# Reading a Nanobody Interface on the Acetyltransferase RimI

## The two chains and the site

The target is the ribosomal protein S18 acetylase RimI from *Mucilaginibacter*, an enzyme of the family that acetylates the N-terminus of ribosomal protein S18; the chain shown may be one domain of it.

Target sequence: MKSSNLYIRPFNEADRDKLKEIYLLCRIQVFYWIDSLLFTLNDFDAHTRDEDIWVAECDGGVVGFMAVWSPDAFIHHLYIDAAHRGKGIGKALLALAKQTYPSPLSLKCLVKNEAALQFYRALGWDVAEEGSDALGDYFLMKSK

The binder is a nanobody, numbered sequentially along the chain shown rather than by an antibody scheme.

Starting binder sequence: EVQLVESGGGLVQAGGSLRLSCVASGIDISEYQLAWYRQPPGNERDWVATIHGDESEEADSVKGRFTVSRDNAKNTLYLQMNSLEPEDTATYYCWDLFTEIWGQGTLVTVSS

The site on the target joins two surfaces. One is strand, running from L6 through Y7, I8 and R9 to P10, with W54 and E57 on neighboring strand and N5 in the loop before it. The other is helical: A92, A95 and L96, then K98, Q99 and T100, with P102 in the loop beyond. The site is therefore largely greasy, with charges at R9, K98 and E57.

Structures and outcomes alike are computed, not measured, and whether any of these designs really binds is unknown. Each trial alters the working design, meaning the best one so far. For the starting binder, the modelled complex does not settle into an arrangement that can be trusted, so its residues cannot be assigned contacts.

## CDR2 and the loops beside it

Trial 1 is E57Q, near the end of CDR2. The glutamate has no assignable contact, and the substitution removes its negative charge while nearly keeping its size. When introduced into this binder, E57Q is predicted to impair binding to the target. The starting binder stays as the working design. Q57 has no dependable contact either, so the contacts do not explain the result; the lost charge is one possible reason.

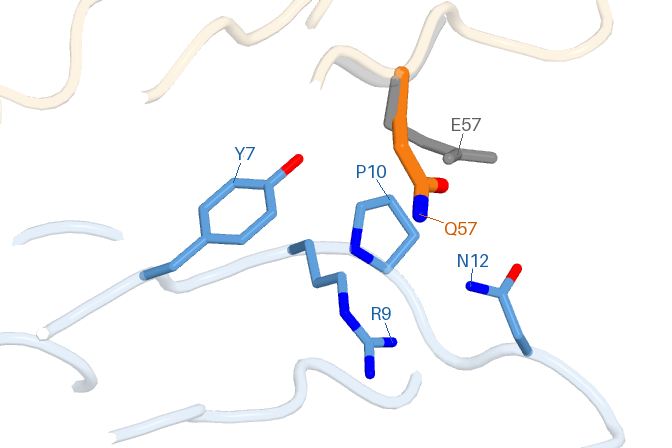
Close-up of E57Q with target residues Y7, R9, P10 and N12; the old side chain is gray, the new one orange and the target blue. These views use one predicted model apiece and draw its polar contacts as dashes; only those that persist from model to model count as bonds in the text.

Trial 2 touches all three loops: E31Q in CDR1, S56V in CDR2 and F98V in CDR3. None of the old residues has an assignable contact. Under E31Q, S56V and F98V together, the predicted affinity of this binder moves downward, and the working design is unchanged. The new residues cannot be placed reliably, so nothing shows which substitution matters.

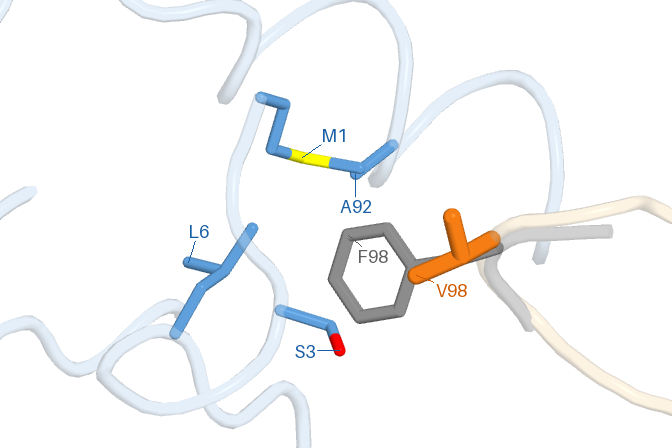
Close-up of F98V with target residues M1, S3, L6 and A92.

Trial 3 makes three substitutions in CDR2: H52N, G53S and E57D. The old residues again have no assignable contacts. Provided H52N, G53S and E57D are present, the binder's hold on the target is predicted to tighten, and by a large margin. All three are carried forward. The model now shows a definite interface: N52 packs against Y7, S53 comes only marginally near S4, and D57 hydrogen-bonds to Y7 through both its backbone and its side chain while resting against Y7 and R9. A short acid beside R9 is plausible chemistry, but the three changes arrive together and the credit cannot be divided.

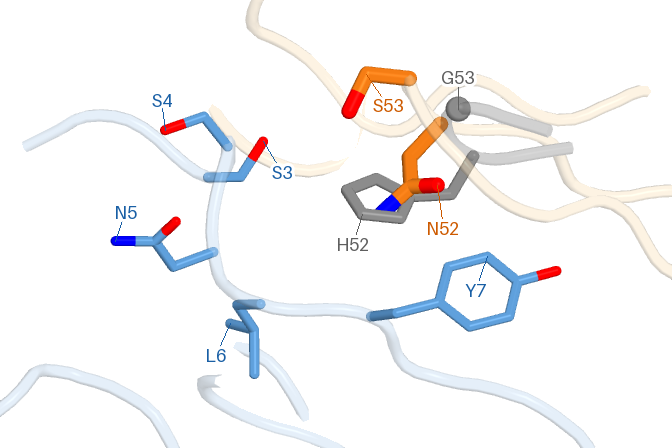
Close-up of H52N and G53S with target residues S3, S4, N5, L6 and Y7.

## CDR3 on the helix, CDR2 on the strand

Trial 4 combines S56G in CDR2 with L97F in CDR3. S56 makes only slight contact with Y7, whereas L97 sits against I8, A92 and L96, where strand meets helix. Honestly, the S56G and L97F mutant looks like a step backward in the predictions, and a large one. The working design stays. Neither new residue can be placed with confidence. Phenylalanine is bulkier than leucine and may not fit the same space, though the accompanying glycine leaves that unproven.

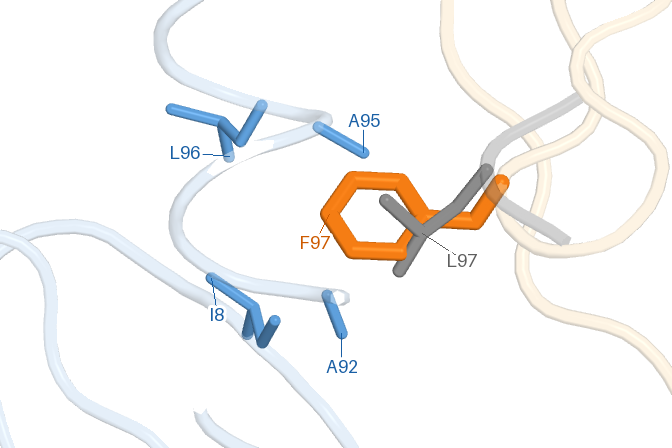
Close-up of L97F with target residues I8, A92, A95 and L96.

Trial 5 is T50M, at the start of CDR2. T50 packs against Y7 and hydrogen-bonds to it through its backbone. If the binder undergoes T50M, its complex with the target is predicted to form more readily, and M50 is carried forward. The backbone hydrogen bond disappears, but M50 lies across both Y7 and R9, while D57 shifts its packing from R9 to P10. The likely reason is size: methionine's longer, greasy side chain covers more of the strand.

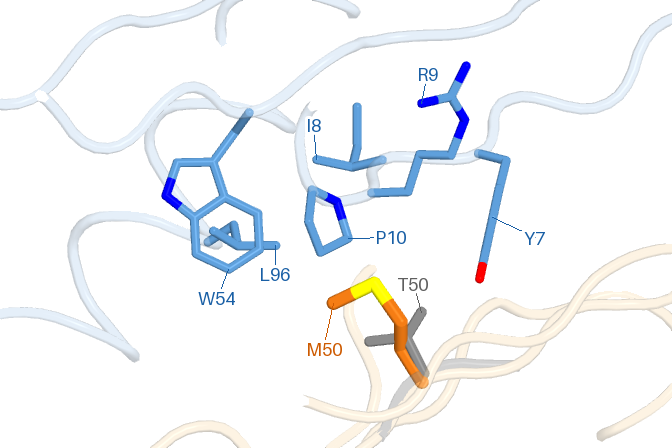
Close-up of T50M with target residues Y7, I8, R9, P10, W54 and L96.

## From CDR1 to the strand

Trial 6 is Q33M, in CDR1. Q33 packs against Y7 and I8, and its side chain hydrogen-bonds to the backbone of I8. Given Q33M, the variant is expected to fall far short of the working design in binding the target, so Q33 remains. M33 has no contact that can be trusted. Methionine can offer greasy surface but cannot replace glutamine's hydrogen bond, which probably matters here.

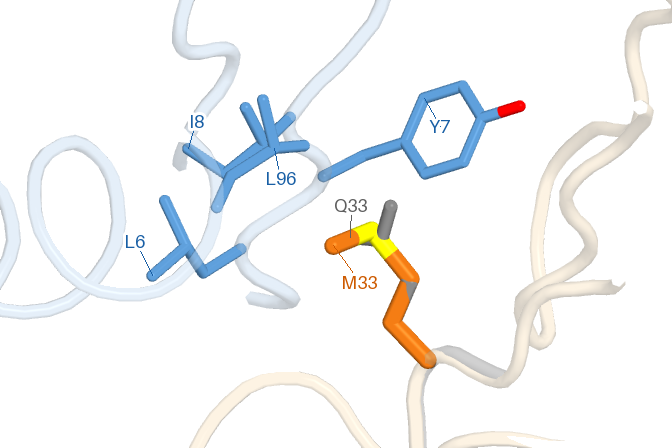
Close-up of Q33M, the variant laid onto the earlier design's pose, with target residues L6, Y7, I8 and L96.

## The greasy contacts and their neighbors

Trial 7 changes three greasy residues: M50I and I51V in CDR2, and L97I in CDR3. M50 covers Y7 and R9, I51 only grazes Y7, and L97 packs against I8, A92, A95 and L96. When introduced into this binder, the three are predicted to impair binding to the target, and the working design is kept. I50 regains a backbone hydrogen bond to Y7 and reaches W54, but leaves R9; V51 still grazes Y7; I97 loses A95 and L96. Nearby, R45 trades its hydrogen bond to the backbone of Q99 for one to that residue's side chain, and W95 loses its own bond to Q99. Isoleucine's branched, less extended shape may cover less surface, though the trial does not separate the positions.

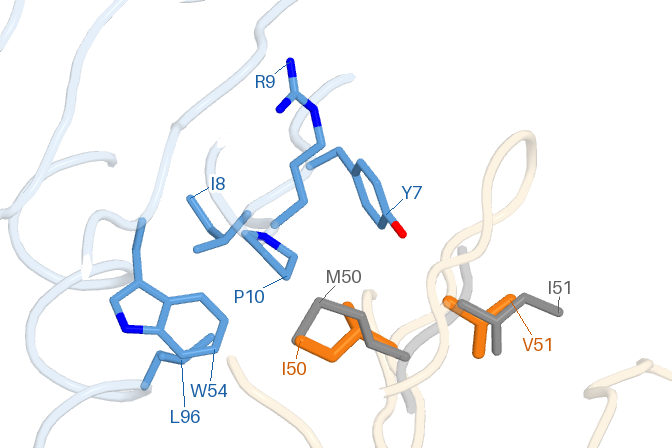
Close-up of M50I and I51V with target residues Y7, I8, R9, P10, W54 and L96.

Trial 8 is W95S, at the start of CDR3. W95 packs against A95, L96 and Q99 on the helix and hydrogen-bonds to Q99. Under W95S, the predicted affinity of this binder moves sharply downward, and W95 stays. S95 keeps a hydrogen bond to Q99 but none of the packing, while L97 loses A92 and E100 loses A95. Serine is much smaller than tryptophan, so reduced cover over the helix may contribute in this version of the binder.

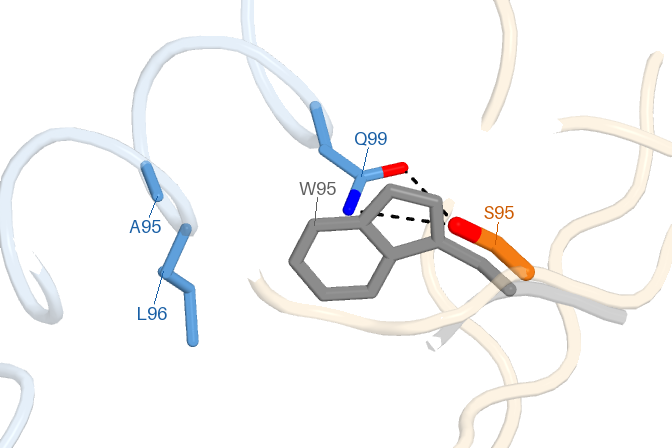
Close-up of W95S with target residues A95, L96 and Q99.

Trial 9 is E55P, in CDR2. E55 packs against Y7 but also lies close to the target's E57, a like charge. Provided E55P is present, the binder's hold on the target is predicted to loosen badly, and E55 is retained. P55 makes no lasting contact. M50 no longer packs against Y7, D57 loses its backbone hydrogen bond to Y7, and R45 loses its bond to the backbone of Q99; W102 gains a hydrogen bond to Q99. Removing the like charge does not compensate, perhaps because rigid proline disturbs the loop.

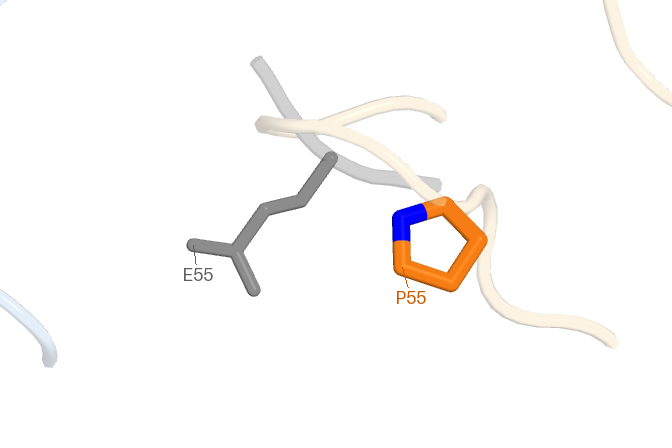
Close-up of E55P, the old binder laid onto the new pose, with no target residue close enough to be drawn.

## CDR1, CDR2 and the far end of the helix

Trial 10 combines E31R in CDR1 with N52V and E55D in CDR2. E31 has a marginal contact with K2, N52 packs against Y7, and E55 rests on Y7 near the like-charged E57 of the target. Honestly, the E31R, N52V and E55D mutant looks like a large step backward by prediction. The working design does not change. V52 packs against Y7 and R9, but R31 and D55 hold no steady contact. M50 loses its packing on Y7, and D57 loses both hydrogen bonds there, even as W102 gains one to Q99. The missing polar contacts at Y7 fit the decline, but no single substitution can be blamed.

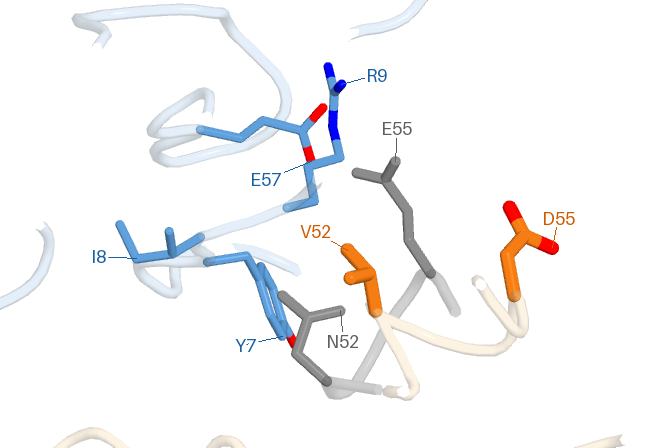
Close-up of N52V and E55D, the old binder laid onto the new pose, with target residues Y7, I8, R9 and E57.

Trial 11 pairs E31T in CDR1 with N52D in CDR2. The old residues make the same contacts as before: E31 slightly with K2, N52 with Y7. If the binder undergoes E31T and N52D, its complex with the target is predicted to form far less readily, so both old residues stay. T31 makes slight contact with K2 and S4, D52 still packs against Y7, and Y32 gains packing on K2. W102 gains a hydrogen bond to Q99 as W95 loses one. These contacts give no clear reason for so large a fall; losing the negative charge near K2 may contribute.

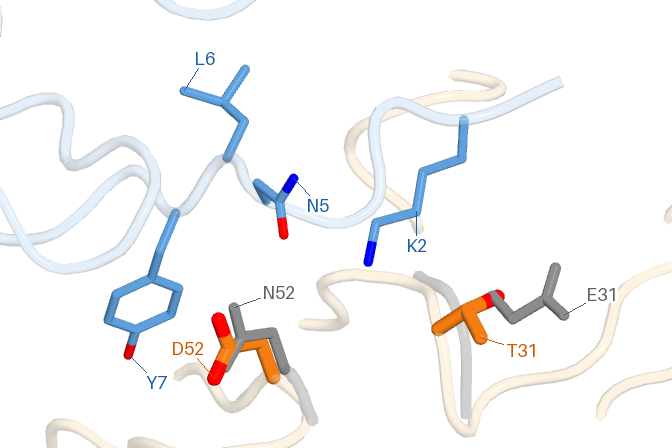
Close-up of E31T and N52D with target residues K2, N5, L6 and Y7.

Trial 12 joins Y32H in CDR1 to W95S in CDR3. Y32 has no steady target contact, while W95 packs against A95, L96 and Q99 and hydrogen-bonds to Q99. Given Y32H and W95S, the variant is expected to surpass the working design in binding the target, and both are carried forward. H32 still has no steady contact, S95 scarcely meets Q99, and L97 loses A92. The contacts do not explain the gain. W95S alone is predicted to be far worse in this same background, so its effect evidently depends on its partner, but Y32H is never tried alone.

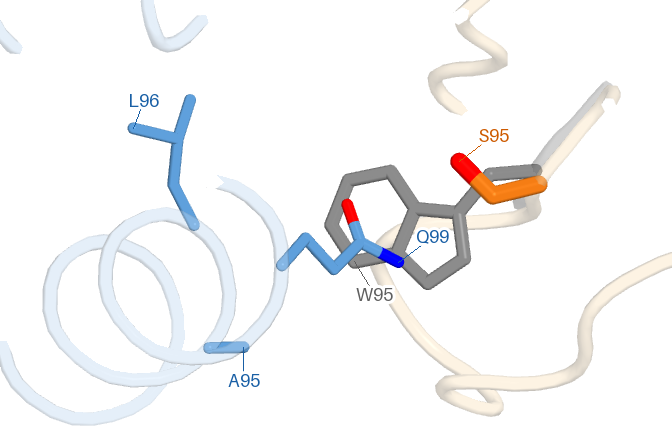
Close-up of W95S with target residues A95, L96 and Q99.

## The Y7 edge of the strand

Trial 13 makes three CDR2 substitutions: I51L, S53K and D57T. I51 only skims Y7, S53 hydrogen-bonds to N5, and D57 packs against Y7 and P10 while bonding to Y7 through backbone and side chain. When introduced into this binder, the set is predicted to impair binding to the target severely, and the working design stands. K53 packs on Y7 and forms a salt bridge with the target's E57, but T57 keeps only P10 and L51 has no steady contact. Elsewhere, N52 exchanges its bond to the backbone of L6 for packing on R9, Q33 leaves I8, M50 leaves Y7, and F98 gains I8 and A92. The new salt bridge does not make up for the whole set of changes; the loss of D57's hydrogen bonds is a likely part of the cost.

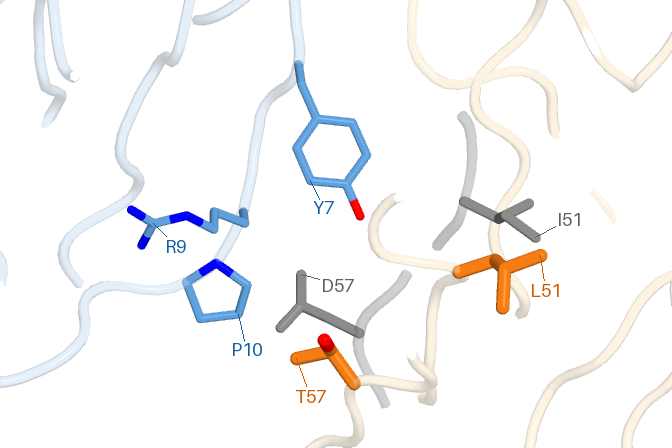
Close-up of I51L and D57T with target residues Y7, R9 and P10.

Trial 14 is D57W, a single substitution at the same CDR2 position. D57 makes the two kinds of hydrogen bond to Y7 just described and packs against Y7 and P10. Under D57W, the predicted affinity of this binder moves far downward, and D57 remains. W57 packs against Y7, R9 and P10, yet both hydrogen bonds go; Q33 loses its packing on Y7 and I8, and M50 moves from Y7 to W54. Aromatic surface seems a poor substitute for a small, charged side chain here.

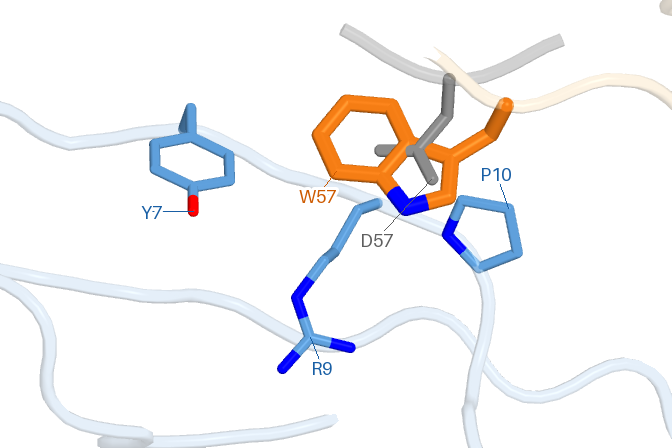
Close-up of D57W with target residues Y7, R9 and P10.

## The rim and the CDR3 loop

Trial 15 combines S30Y in CDR1 with I51M in CDR2. S30 has no steady contact, and I51 just brushes Y7. Provided S30Y and I51M are present, the binder's hold on the target is predicted to stay about the same, so the working design is not replaced. Y30 still finds no steady contact, and M51 only brushes Y7. With so little contact before or after, a small effect is unsurprising.

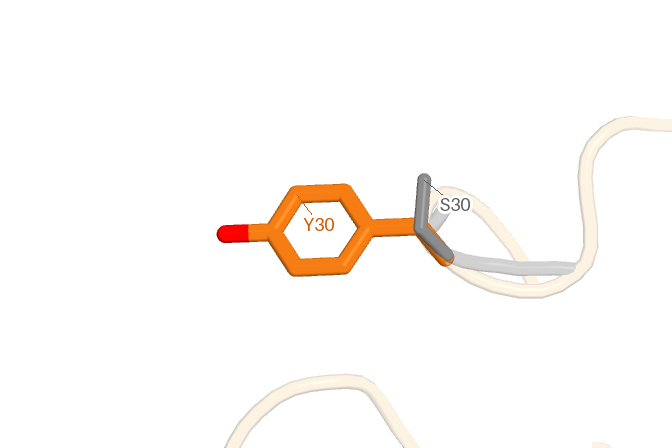
Close-up of S30Y, with no target residue close enough to be drawn.

Trial 16 places S30T in CDR1, S56N in CDR2 and F98Y in CDR3. S30 lacks steady contact, S56 lightly touches Y7, and F98 lightly touches L6. Honestly, the S30T, S56N and F98Y mutant looks like a wash in the predictions, and the working design is kept. T30 and N56 behave like their predecessors, while the side chain of Y98 gains a hydrogen bond to the backbone of L6. That bond brings no visible overall gain, perhaps because it lies at the rim.

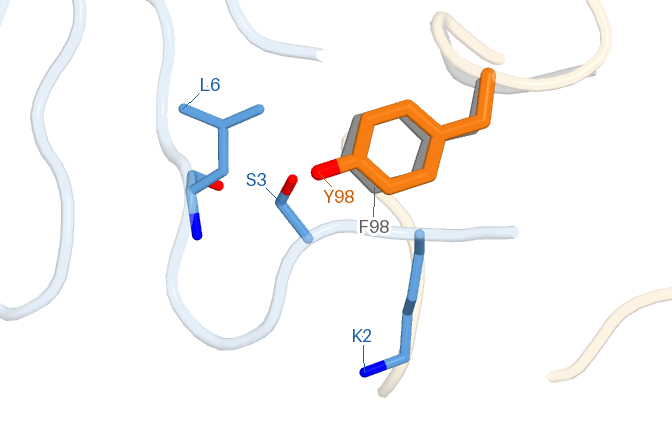
Close-up of F98Y with target residues K2, S3 and L6.

Trial 17 changes neighbors in CDR3: D96V and L97Y. D96 hydrogen-bonds to Q99 through its backbone, and L97 packs against I8, A95 and L96. If the binder undergoes D96V and L97Y, its complex with the target is predicted to form far less readily, and both old residues stay. Neither new residue can be placed dependably. Tyrosine is larger and more polar than leucine, which may suit this greasy spot poorly, but D96V could share the blame.

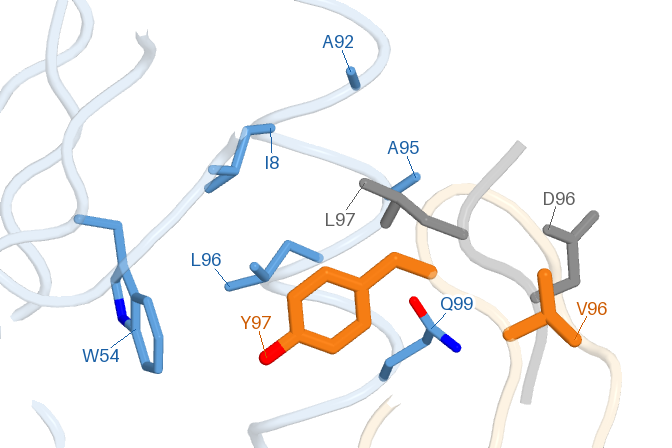
Close-up of D96V and L97Y with target residues I8, W54, A92, A95, L96 and Q99.

## The final complex

The best design overall is the one from trial 12. It carries Y32H, T50M, H52N, G53S, E57D and W95S, and is predicted to be far better than the starting binder.

Final binder sequence: EVQLVESGGGLVQAGGSLRLSCVASGIDISEHQLAWYRQPPGNERDWVAMINSDESDEADSVKGRFTVSRDNAKNTLYLQMNSLEPEDTATYYCSDLFTEIWGQGTLVTVSS

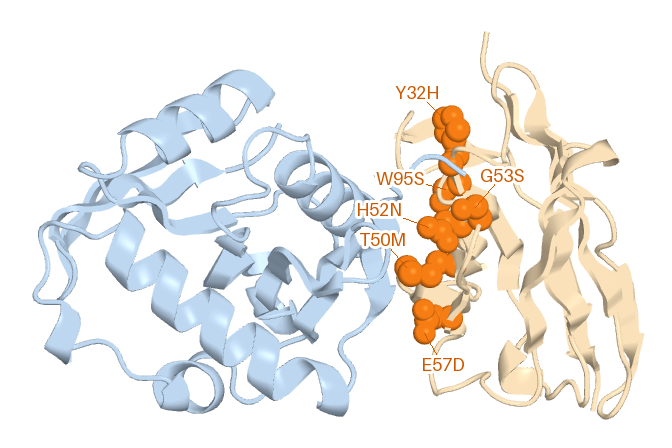
The whole final complex, target pale blue and binder pale orange, with the side chains that differ from the start as orange spheres.

## What this target wants from a binder

The predictions favor a binder that grips the L6–P10 strand with CDR2 and Q33, and the helix with CDR3 and framework residues. Position 33 wants a side chain that can hydrogen-bond to the backbone of I8; greasy methionine does not serve. Position 50 favors long, flexible methionine over threonine, and perhaps over isoleucine, which is tried only in company. Position 57 favors a short acid: tryptophan alone fares far worse, threonine does so within a set, and glutamine weakens the starting binder.

At position 52, asparagine packs on Y7 and its side chain bonds to the backbone of L6; valine and aspartate both appear in losing combinations. E55 is best left alone despite the nearby like charge, and proline there is to be avoided. Position 97 seems to want leucine against I8, A95 and L96, since phenylalanine, isoleucine and tyrosine all accompany declines, though never alone. Keeping E31's negative charge near K2 is a reasonable but unproven precaution.

Around this core, S53 and D54 hydrogen-bond to N5, E100 forms a salt bridge with K98, and Y37, R45 and W102 meet Q99. These framework contacts are worth preserving, although no trial tests them directly. Positions 30, 51 and 98 tolerate some changes that leave the core intact. Position 95 carries the main caution: serine is predicted to hurt alone and to help beside H32, so a substitution should be judged in the background where it will be used.